Mutating a nanobody against a thioredoxin domain-containing protein

The starting design was a 121-residue nanobody, modelled against a thioredoxin domain-containing protein from Thermodesulfobacteriota. Every structure and binding effect described here was computed, not measured.

Target: MFTAIQDMDFRSTVQSLETGVIIFVKKLCPHCKNMLKVLEKFQAIIPGVPVFTVDSEECPNSMDLAGVERVPTVCVVKKGEISAQKNGLMNPREMAAFYEAA

Starting nanobody: EVQLVESGGGLVQPGGSLRLSCAASGSISGFLISAWYRQAPGKGRELVAGITSTDFTRYADSVKGRFTISRDNAKNTLYLQMNSLRPEDTAVYYCAFNPRLVMRPEYFDYWGQGTLVTVSS

The two are predicted to dock like this:
Amino acid sequence: MFTAIQDMDFRSTVQSLETGVIIFVKKLCPHCKNMLKVLEKFQAIIPGVPVFTVDSEECPNSMDLAGVERVPTVCVVKKGEISAQKNGLMNPREMAAFYEAA
Amino acid sequence: EVQLVESGGGLVQPGGSLRLSCAASGSISGFLISAWYRQAPGKGRELVAGITSTDFTRYADSVKGRFTISRDNAKNTLYLQMNSLRPEDTAVYYCAFNPRLVMRPEYFDYWGQGTLVTVSS
């Protein structure tokens, strides 16, 4: 559904983005699955924002570069840098507000 | 290990200009984010401007159109050109460098000691 970023591509992907959302996830993670569904609804609220996934278990360098320690964590990218991040769950309206305030 | 030396602060009249410099003791090309922060008396430290290693720039709303951030990797120097200065720009200005992709002050590992800018008649 969403594009998965490999560990070796994380830095260049973030730095190339004018805007975007990146979610850190892992396998067998019910909260991650719930937040992914929230991001699908978020895209309907704010169309044109690309959403990416990072597997935290396969991408330790991505975790370090983003300062992420727990999943799910949503990062908002604006102008090639992570401007906001939040661990845990949000509903779609909270996610849209989080994105706009970033 | 990397040491940062800010310069260019001082007293200036409203409407004036200053150019701040932040010279690094080592290469700054490995830092993914570089920024200027400022702290006015009695207030918290706030982002003024940031620049990524790929030349994306970000500015606080209060300085857009008046301030320009730039860097020169060959000289290991970060700059802040401040034009049309206002009394509310009075603050201690700090340069900061970050090896991560996060533009938040708690993730910056390297900070200068600050240079005072005073804008007053």

Numbering runs sequentially along each chain rather than by an antibody scheme. CDR3 lay between the target's helices and a strand. Its Leu101 packed against target Phe10, Arg11, Val14 and Gln15, while the loop's backbone hydrogen-bonded to that of target Leu65 and Ile82. Binder Arg100 formed a salt bridge with target Asp64. CDR2 met target Gln15 and the stretch from Lys79 to Glu81, and CDR1 touched Arg11. All mutations below were in the binder, each set made on the baseline, meaning the best design up to that point.

1. M103R with Y107F was a predicted gain for binding. Binder Met103 had packed on target Glu81; arginine kept that packing and the backbone bond to Ile82, and added a salt bridge to Glu81. Phe107 rested on target Gly67 as tyrosine had, and binder Arg104 gained a hydrogen bond to target Gln85. The charge pairing was the likeliest benefit, though untested alone. This mutant became the baseline.

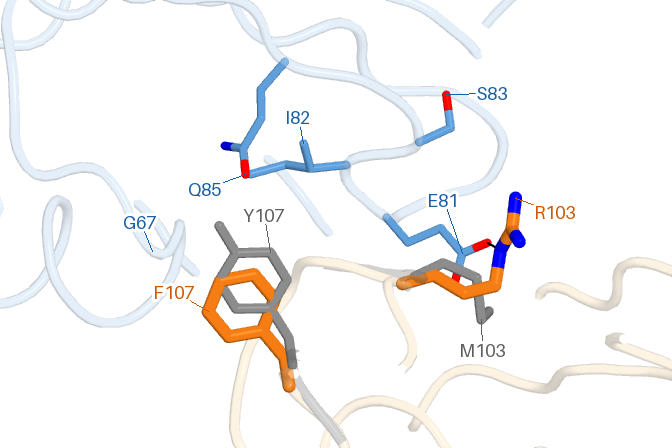
M103R and Y107F near target Gly67, Glu81 and Ile82, with old side chains gray, new ones orange and target residues blue. Here and below, any dashes link polar atoms that lie close in one sampled model; the text counts only contacts that most of the models share.

2. For S53Y, F56E and P99Y, predicted affinity fell sharply. No reliable pose emerged. Binder Ser53 had hydrogen-bonded to target Gln15, Phe56 had packed on Glu18, Lys79 and Gly80, and Pro99 had only grazed Leu65. Crowding by the tyrosines, or an acid beside Glu18, might have been responsible.

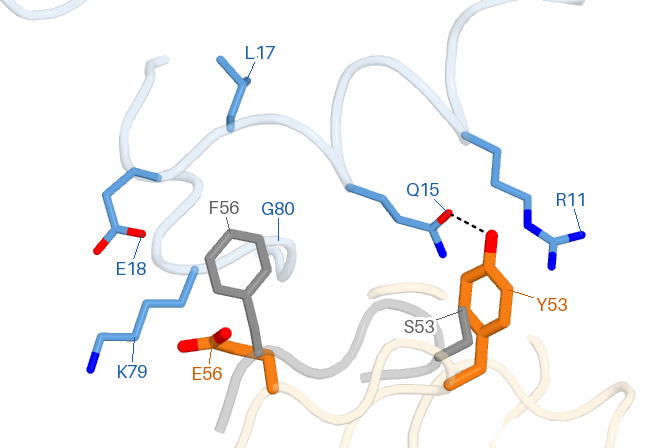
F56E and S53Y near target Gln15, Glu18, Lys79 and Gly80.

3. S34T, T54S and P99R together improved predicted binding and were carried forward. The contacts did not show why. Binder Ser54 kept threonine's packing and hydrogen bond at target Gln15, position 34 still made no lasting contact, and Arg99 merely brushed Leu65, as proline had.

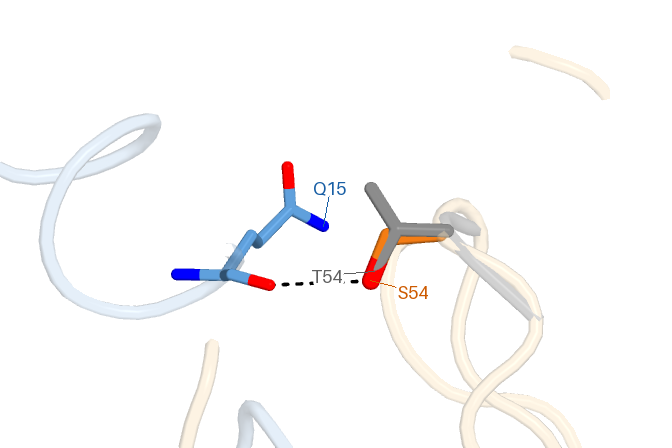
T54S beside target Gln15.

4. Honestly, the L101Q, R104K mutant looked like a big step backward in the model. It could not be placed with confidence. Binder Leu101 had nestled among target Phe10, Val14, Gln15 and Leu65, a largely greasy patch where a polar amide would probably be unwelcome. Arg104 had been only just in reach of target Gln85, making L101Q the stronger suspect.

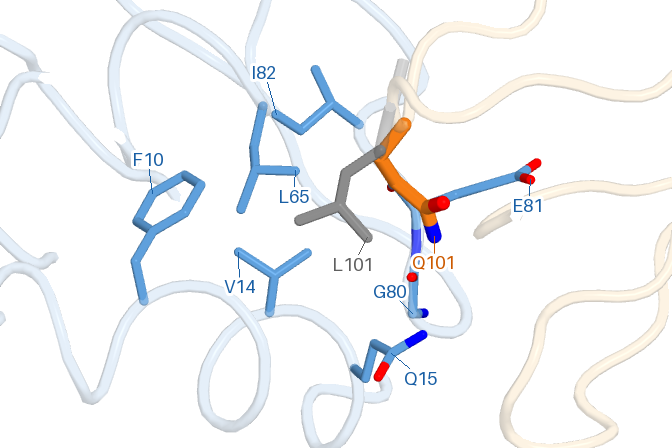
L101Q laid onto the earlier design's pose, near target Phe10, Val14, Gln15 and Leu65.

5. I33S, S53E and F56I amounted to a predicted loss for binding. Binder Ser33 traded packing on target Glu81 for a hydrogen bond, Glu53 gained a salt bridge to Arg11, and Ile56 kept only Lys79 of phenylalanine's partners. Meanwhile, binder Arg100 and Arg103 lost their salt bridges to target Asp64 and Glu81, which may have outweighed the new polar contacts.

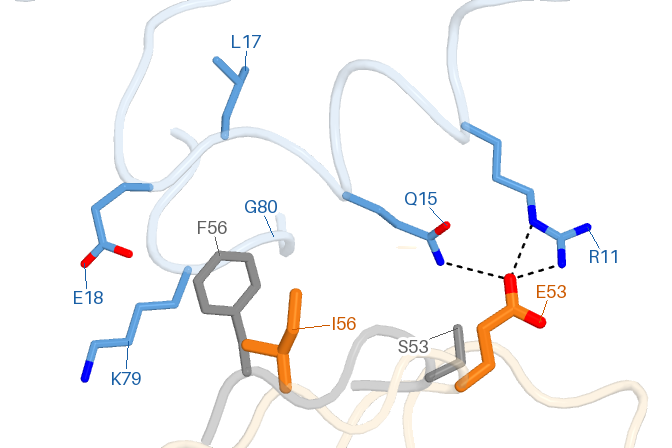
F56I and S53E near target Arg11, Gln15 and Lys79.

6. With R58N and P105E, computed affinity rose, giving a new baseline. Binder Asn58 replaced arginine's packing and salt bridge at target Glu81 with a hydrogen bond, and position 105 stayed out of steady contact. Binder Thr52 gained packing on Glu81, and Leu101 on Arg11. With Arg103 already pairing with Glu81, another arginine there may have been unnecessary.

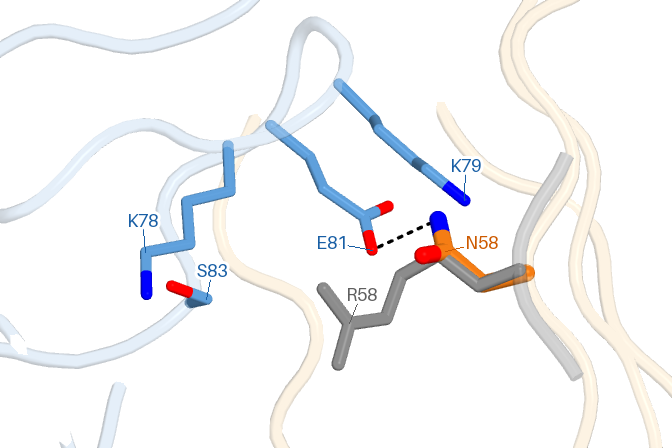
R58N near target Lys79 and Glu81.

7. D55G, F56S and N98S strengthened predicted binding and were kept. Binder position 56 gave up aromatic packing on target Glu18, Lys79 and Gly80 for a serine hydrogen bond to the Lys79 backbone. Positions 55 and 98 had no stable contacts before or after. This polar loop apparently did not need a ring against it, although no individual mutation could take the credit.

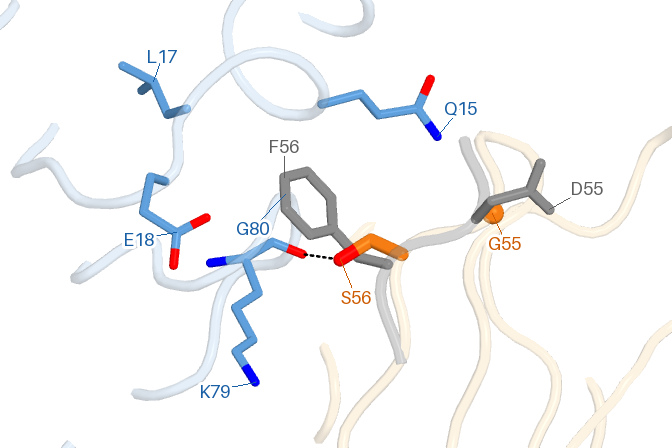
F56S and D55G near target Glu18, Lys79 and Gly80.

8. The T57P, R99K, R100N mutant looked like a major setback in the predictions. Binder Arg100 had held target Asp64 by a salt bridge and a backbone hydrogen bond while lying across Leu65 and Gly67. Short, neutral asparagine retained only the Leu65 packing, a plausible cause of the drop. Positions 57 and 99 remained marginal contacts, though proline could also have strained CDR2.

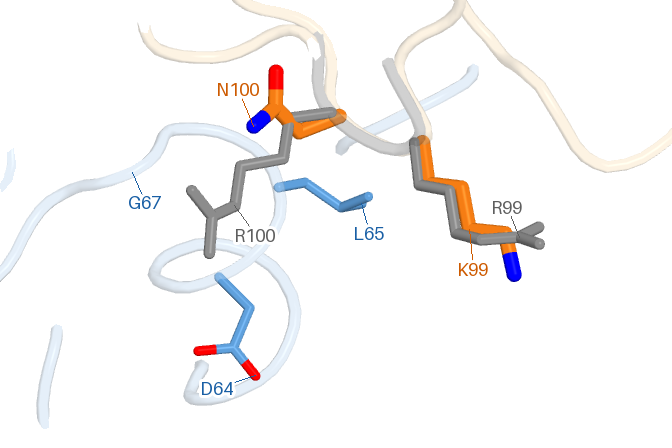
R100N and R99K near target Asp64, Leu65 and Gly67.

9. S53T, S54H and N58R came out as a loss for modelled binding. Binder Thr53 and His54 preserved the serines' contacts with target Gln15. Asn58 had by now been making only a glancing contact, whereas Arg58 regained the Glu81 salt bridge and reached target Lys78. The richer contacts left the loss unexplained, though placing arginine beside a lysine may have carried a cost.

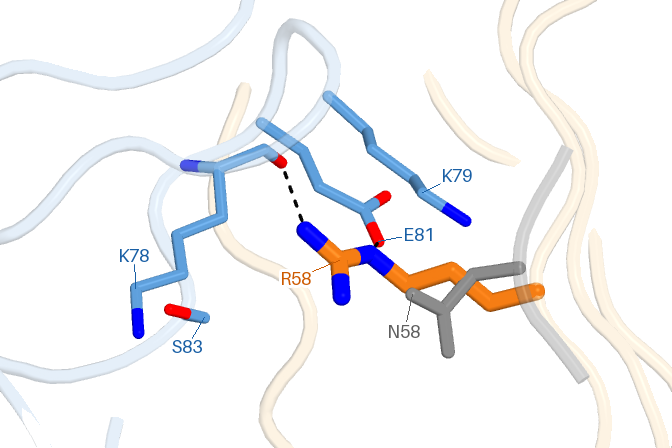
N58R near target Lys78, Lys79 and Glu81.

10. Predicted affinity dropped steeply with S56N, R99G and F107V. The model settled on no trustworthy pose. Binder Ser56 had bonded to the backbone of target Lys79, Arg99 had skimmed Leu65, and Phe107 had covered Gly67. Glycine leaves backbone exposed for a flat ring to rest on, which valine might do poorly; Gly99 could also have loosened CDR3.

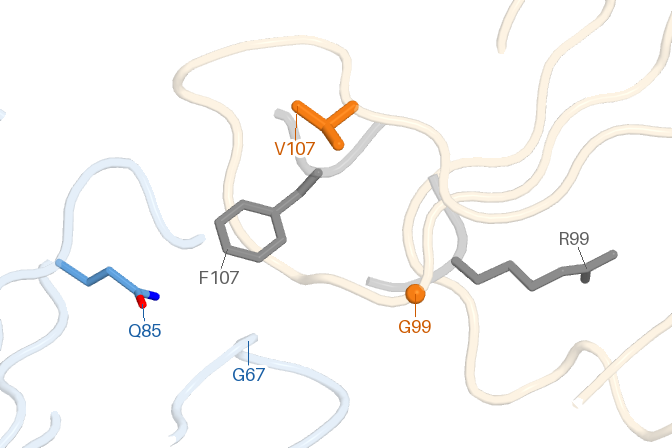
F107V and R99G near target Gly67 and Gln85.

11. T52S, S54G and R100Q greatly weakened predicted binding. Binder Ser52 still packed on target Glu81, but Gly54 nearly lost touch with Gln15. Gln100 kept the hydrogen bond to the Asp64 backbone and the Leu65 packing, while losing the salt bridge and Gly67. Hydrogen bonding thus seemed a poor substitute for arginine's charge and reach.

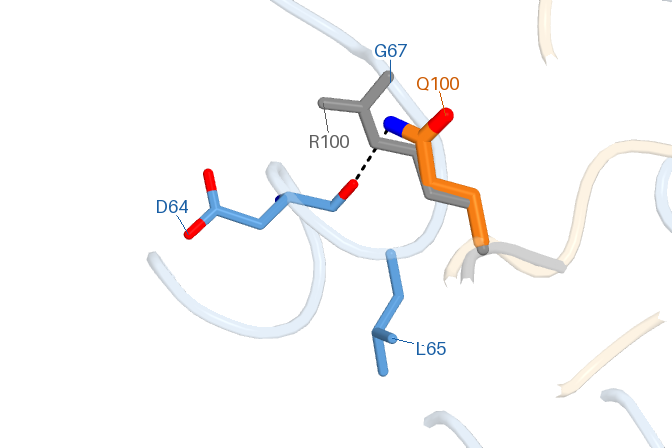
R100Q near target Asp64, Leu65 and Gly67.

12. Frankly, the S53T, R99I, R103T mutant looked like a long step backward in the calculations. Binder Thr103 added a hydrogen bond to the backbone of target Ile82 but could not form arginine's salt bridge to Glu81. Thr53 bonded to Arg11 as well as Gln15, and position 99 stayed peripheral. Binder Arg100 also lost its bridge to Asp64, so again new hydrogen bonds apparently failed to compensate for lost charge pairs.

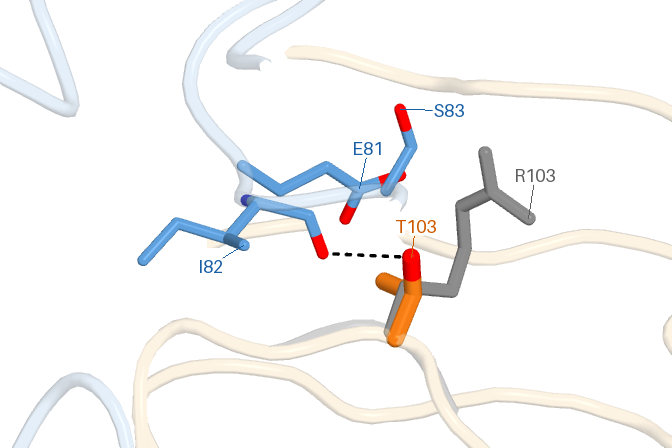
R103T near target Glu81, Ile82 and Ser83.

13. S54G with R100G was a large predicted loss for binding. Without side chains, binder position 54 scarcely met target Gln15, and position 100 let go of Asp64 and Gly67 and only brushed Leu65. Binder Ser56, Leu101 and Arg104 shed contacts too, suggesting that the damage spread across the interface.

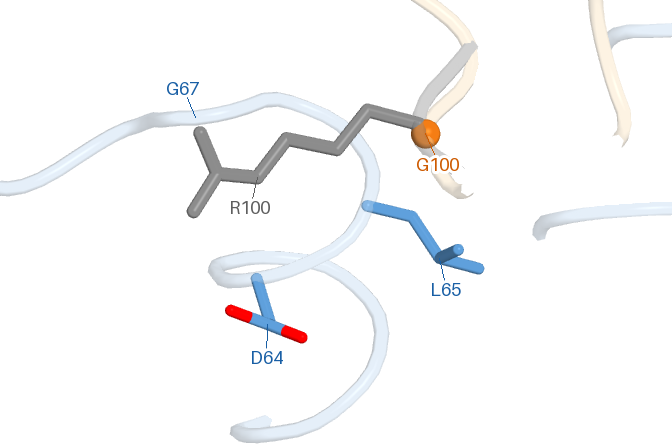
R100G near target Asp64, Leu65 and Gly67.

14. For R100Y and R103Y, computed affinity was far down. No convincing complex was obtained. These binder arginines had paired with target Asp64 and Glu81, respectively. Tyrosine offers bulk and a hydroxyl but no positive charge, so it probably suited the acids poorly.

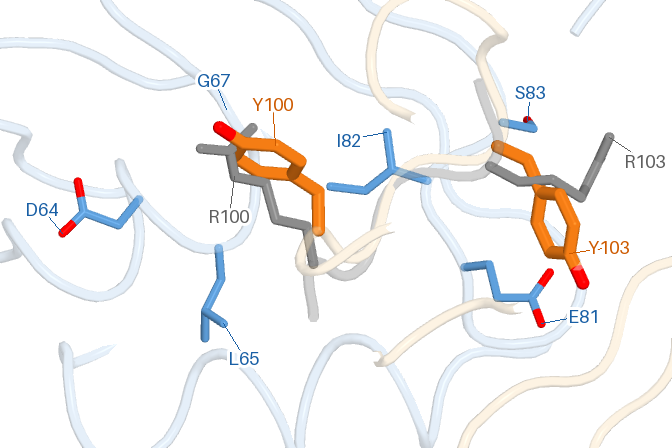
R100Y and R103Y near target Asp64 and Glu81.

15. I33V with R103K weakened predicted binding. Binder Lys103 retained arginine's contacts, including the salt bridge to target Glu81. The shorter Val33 hardly reached Glu81, and binder Ser54 lost its packing on Gln15. Either the reduced packing or lysine's more limited hydrogen bonding could have been to blame.

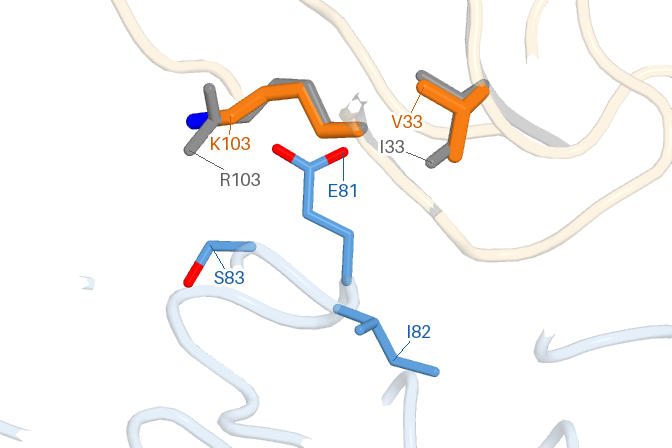
R103K and I33V near target Glu81 and Ile82.

16. The I33F, L101Y, R104T mutant looked like a severe setback in the model. Its pose was unresolved. Binder Ile33 had packed on target Glu81, Arg104 had hydrogen-bonded to Gln85, and Leu101 had filled the patch around Phe10, Val14 and Leu65. Tyrosine may have been too large for that space, but the accompanying mutations could also have contributed.

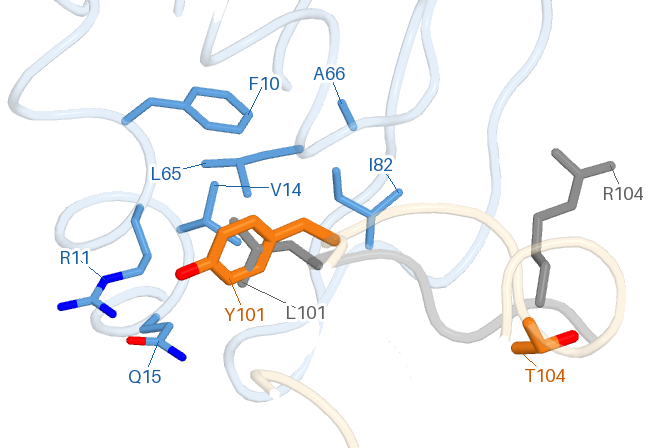
L101Y and R104T laid onto the earlier design's pose, near target Phe10, Val14 and Leu65.

17. T52S, S54N and R99V were a loss for predicted binding. Binder Asn54 added a hydrogen bond to the backbone of target Gln15, but Ser52 mostly withdrew from Glu81 and Ser56 lost its bond to Lys79. Val99 remained at the fringe of Leu65. CDR2 may have gained on one side while losing more on the other.

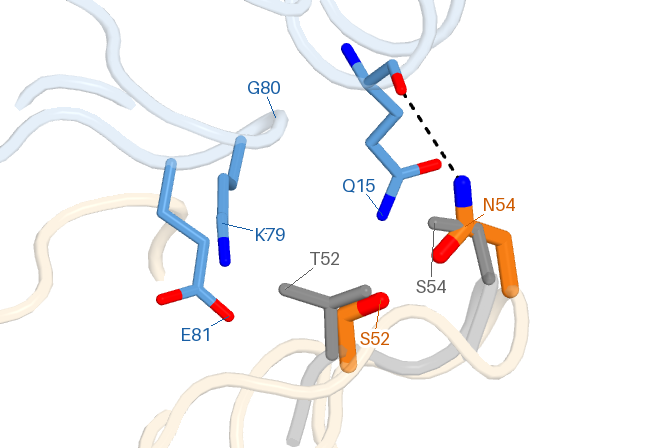
T52S and S54N near target Gln15, Lys79 and Glu81.

18. With R99M and L101V, expected affinity went down. Binder Val101 kept the backbone hydrogen bonds and packed on target Val14, Leu65 and Ile82, but no longer reached Phe10, Arg11 or Gln15. Met99, like arginine, only grazed Leu65. Valine seemed to have suitable chemistry but too little length to fill the site.

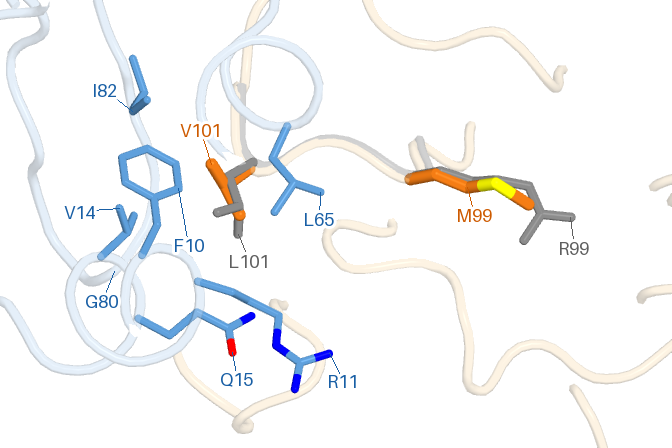
L101V and R99M near target Phe10, Val14, Leu65 and Ile82.

19. I33S with S53D reduced predicted binding. Binder Ser33 swapped packing for a hydrogen bond at target Glu81, and Asp53 added a salt bridge to Arg11. Despite some new CDR3 packing, binder Arg100 lost its bridge to target Asp64, Leu101 lost Phe10, and binder Lys64 came close to the like-charged target Lys79. As in mutant 5, gains at the edge apparently came at the center's expense.

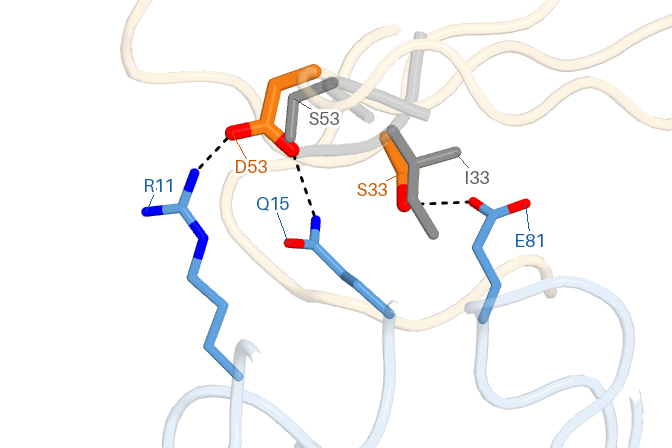
S53D and I33S near target Arg11, Gln15 and Glu81.

The best design overall was mutant 7, which carried S34T, T54S, D55G, F56S, R58N, N98S, P99R, M103R, P105E and Y107F. Its interface was modelled with confidence, and its predicted binding was far better than the start's.

Final nanobody: EVQLVESGGGLVQPGGSLRLSCAASGSISGFLITAWYRQAPGKGRELVAGITSSGSTNYADSVKGRFTISRDNAKNTLYLQMNSLRPEDTAVYYCAFSRRLVRREEFFDYWGQGTLVTVSS

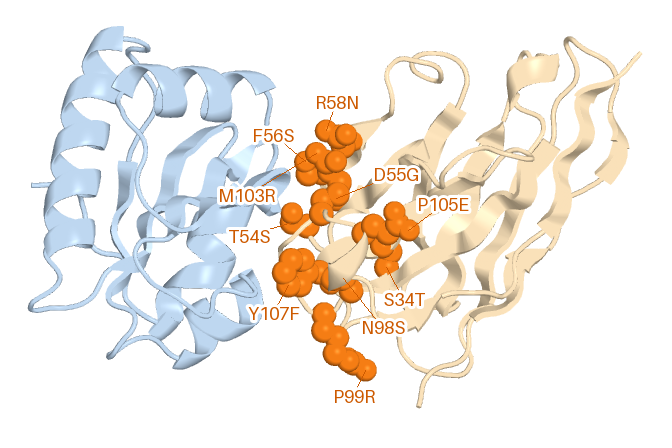
The whole final complex, with the target pale blue, the binder pale orange and side chains differing from the start as orange spheres.

Because mutations always came in groups, preferences at single positions remain inferences. The predictions favored a CDR3 whose backbone bonded to target Leu65 and Ile82, with leucine at binder position 101 filling the patch at target Phe10, Val14 and Leu65. On either side, they favored arginines at 100 and 103, paired with target Asp64 and Glu81. The best design also had Val102 on target Ala66 and Ile82, Arg104 bonded to Gln85, and an aromatic ring at 107 over Gly67.

Around that center, the predictions favored small polar CDR2 residues facing target Gln15 and Lys79, with binder Ile33 and Thr52 packed on Glu81. They disfavored mutants with a polar, bulkier or shorter residue at 101, neutral replacements for Arg100 or Arg103, or an acid at 53 combined with serine at 33. Extra contacts at the rim did not pay when the central salt bridges or leucine packing were lost.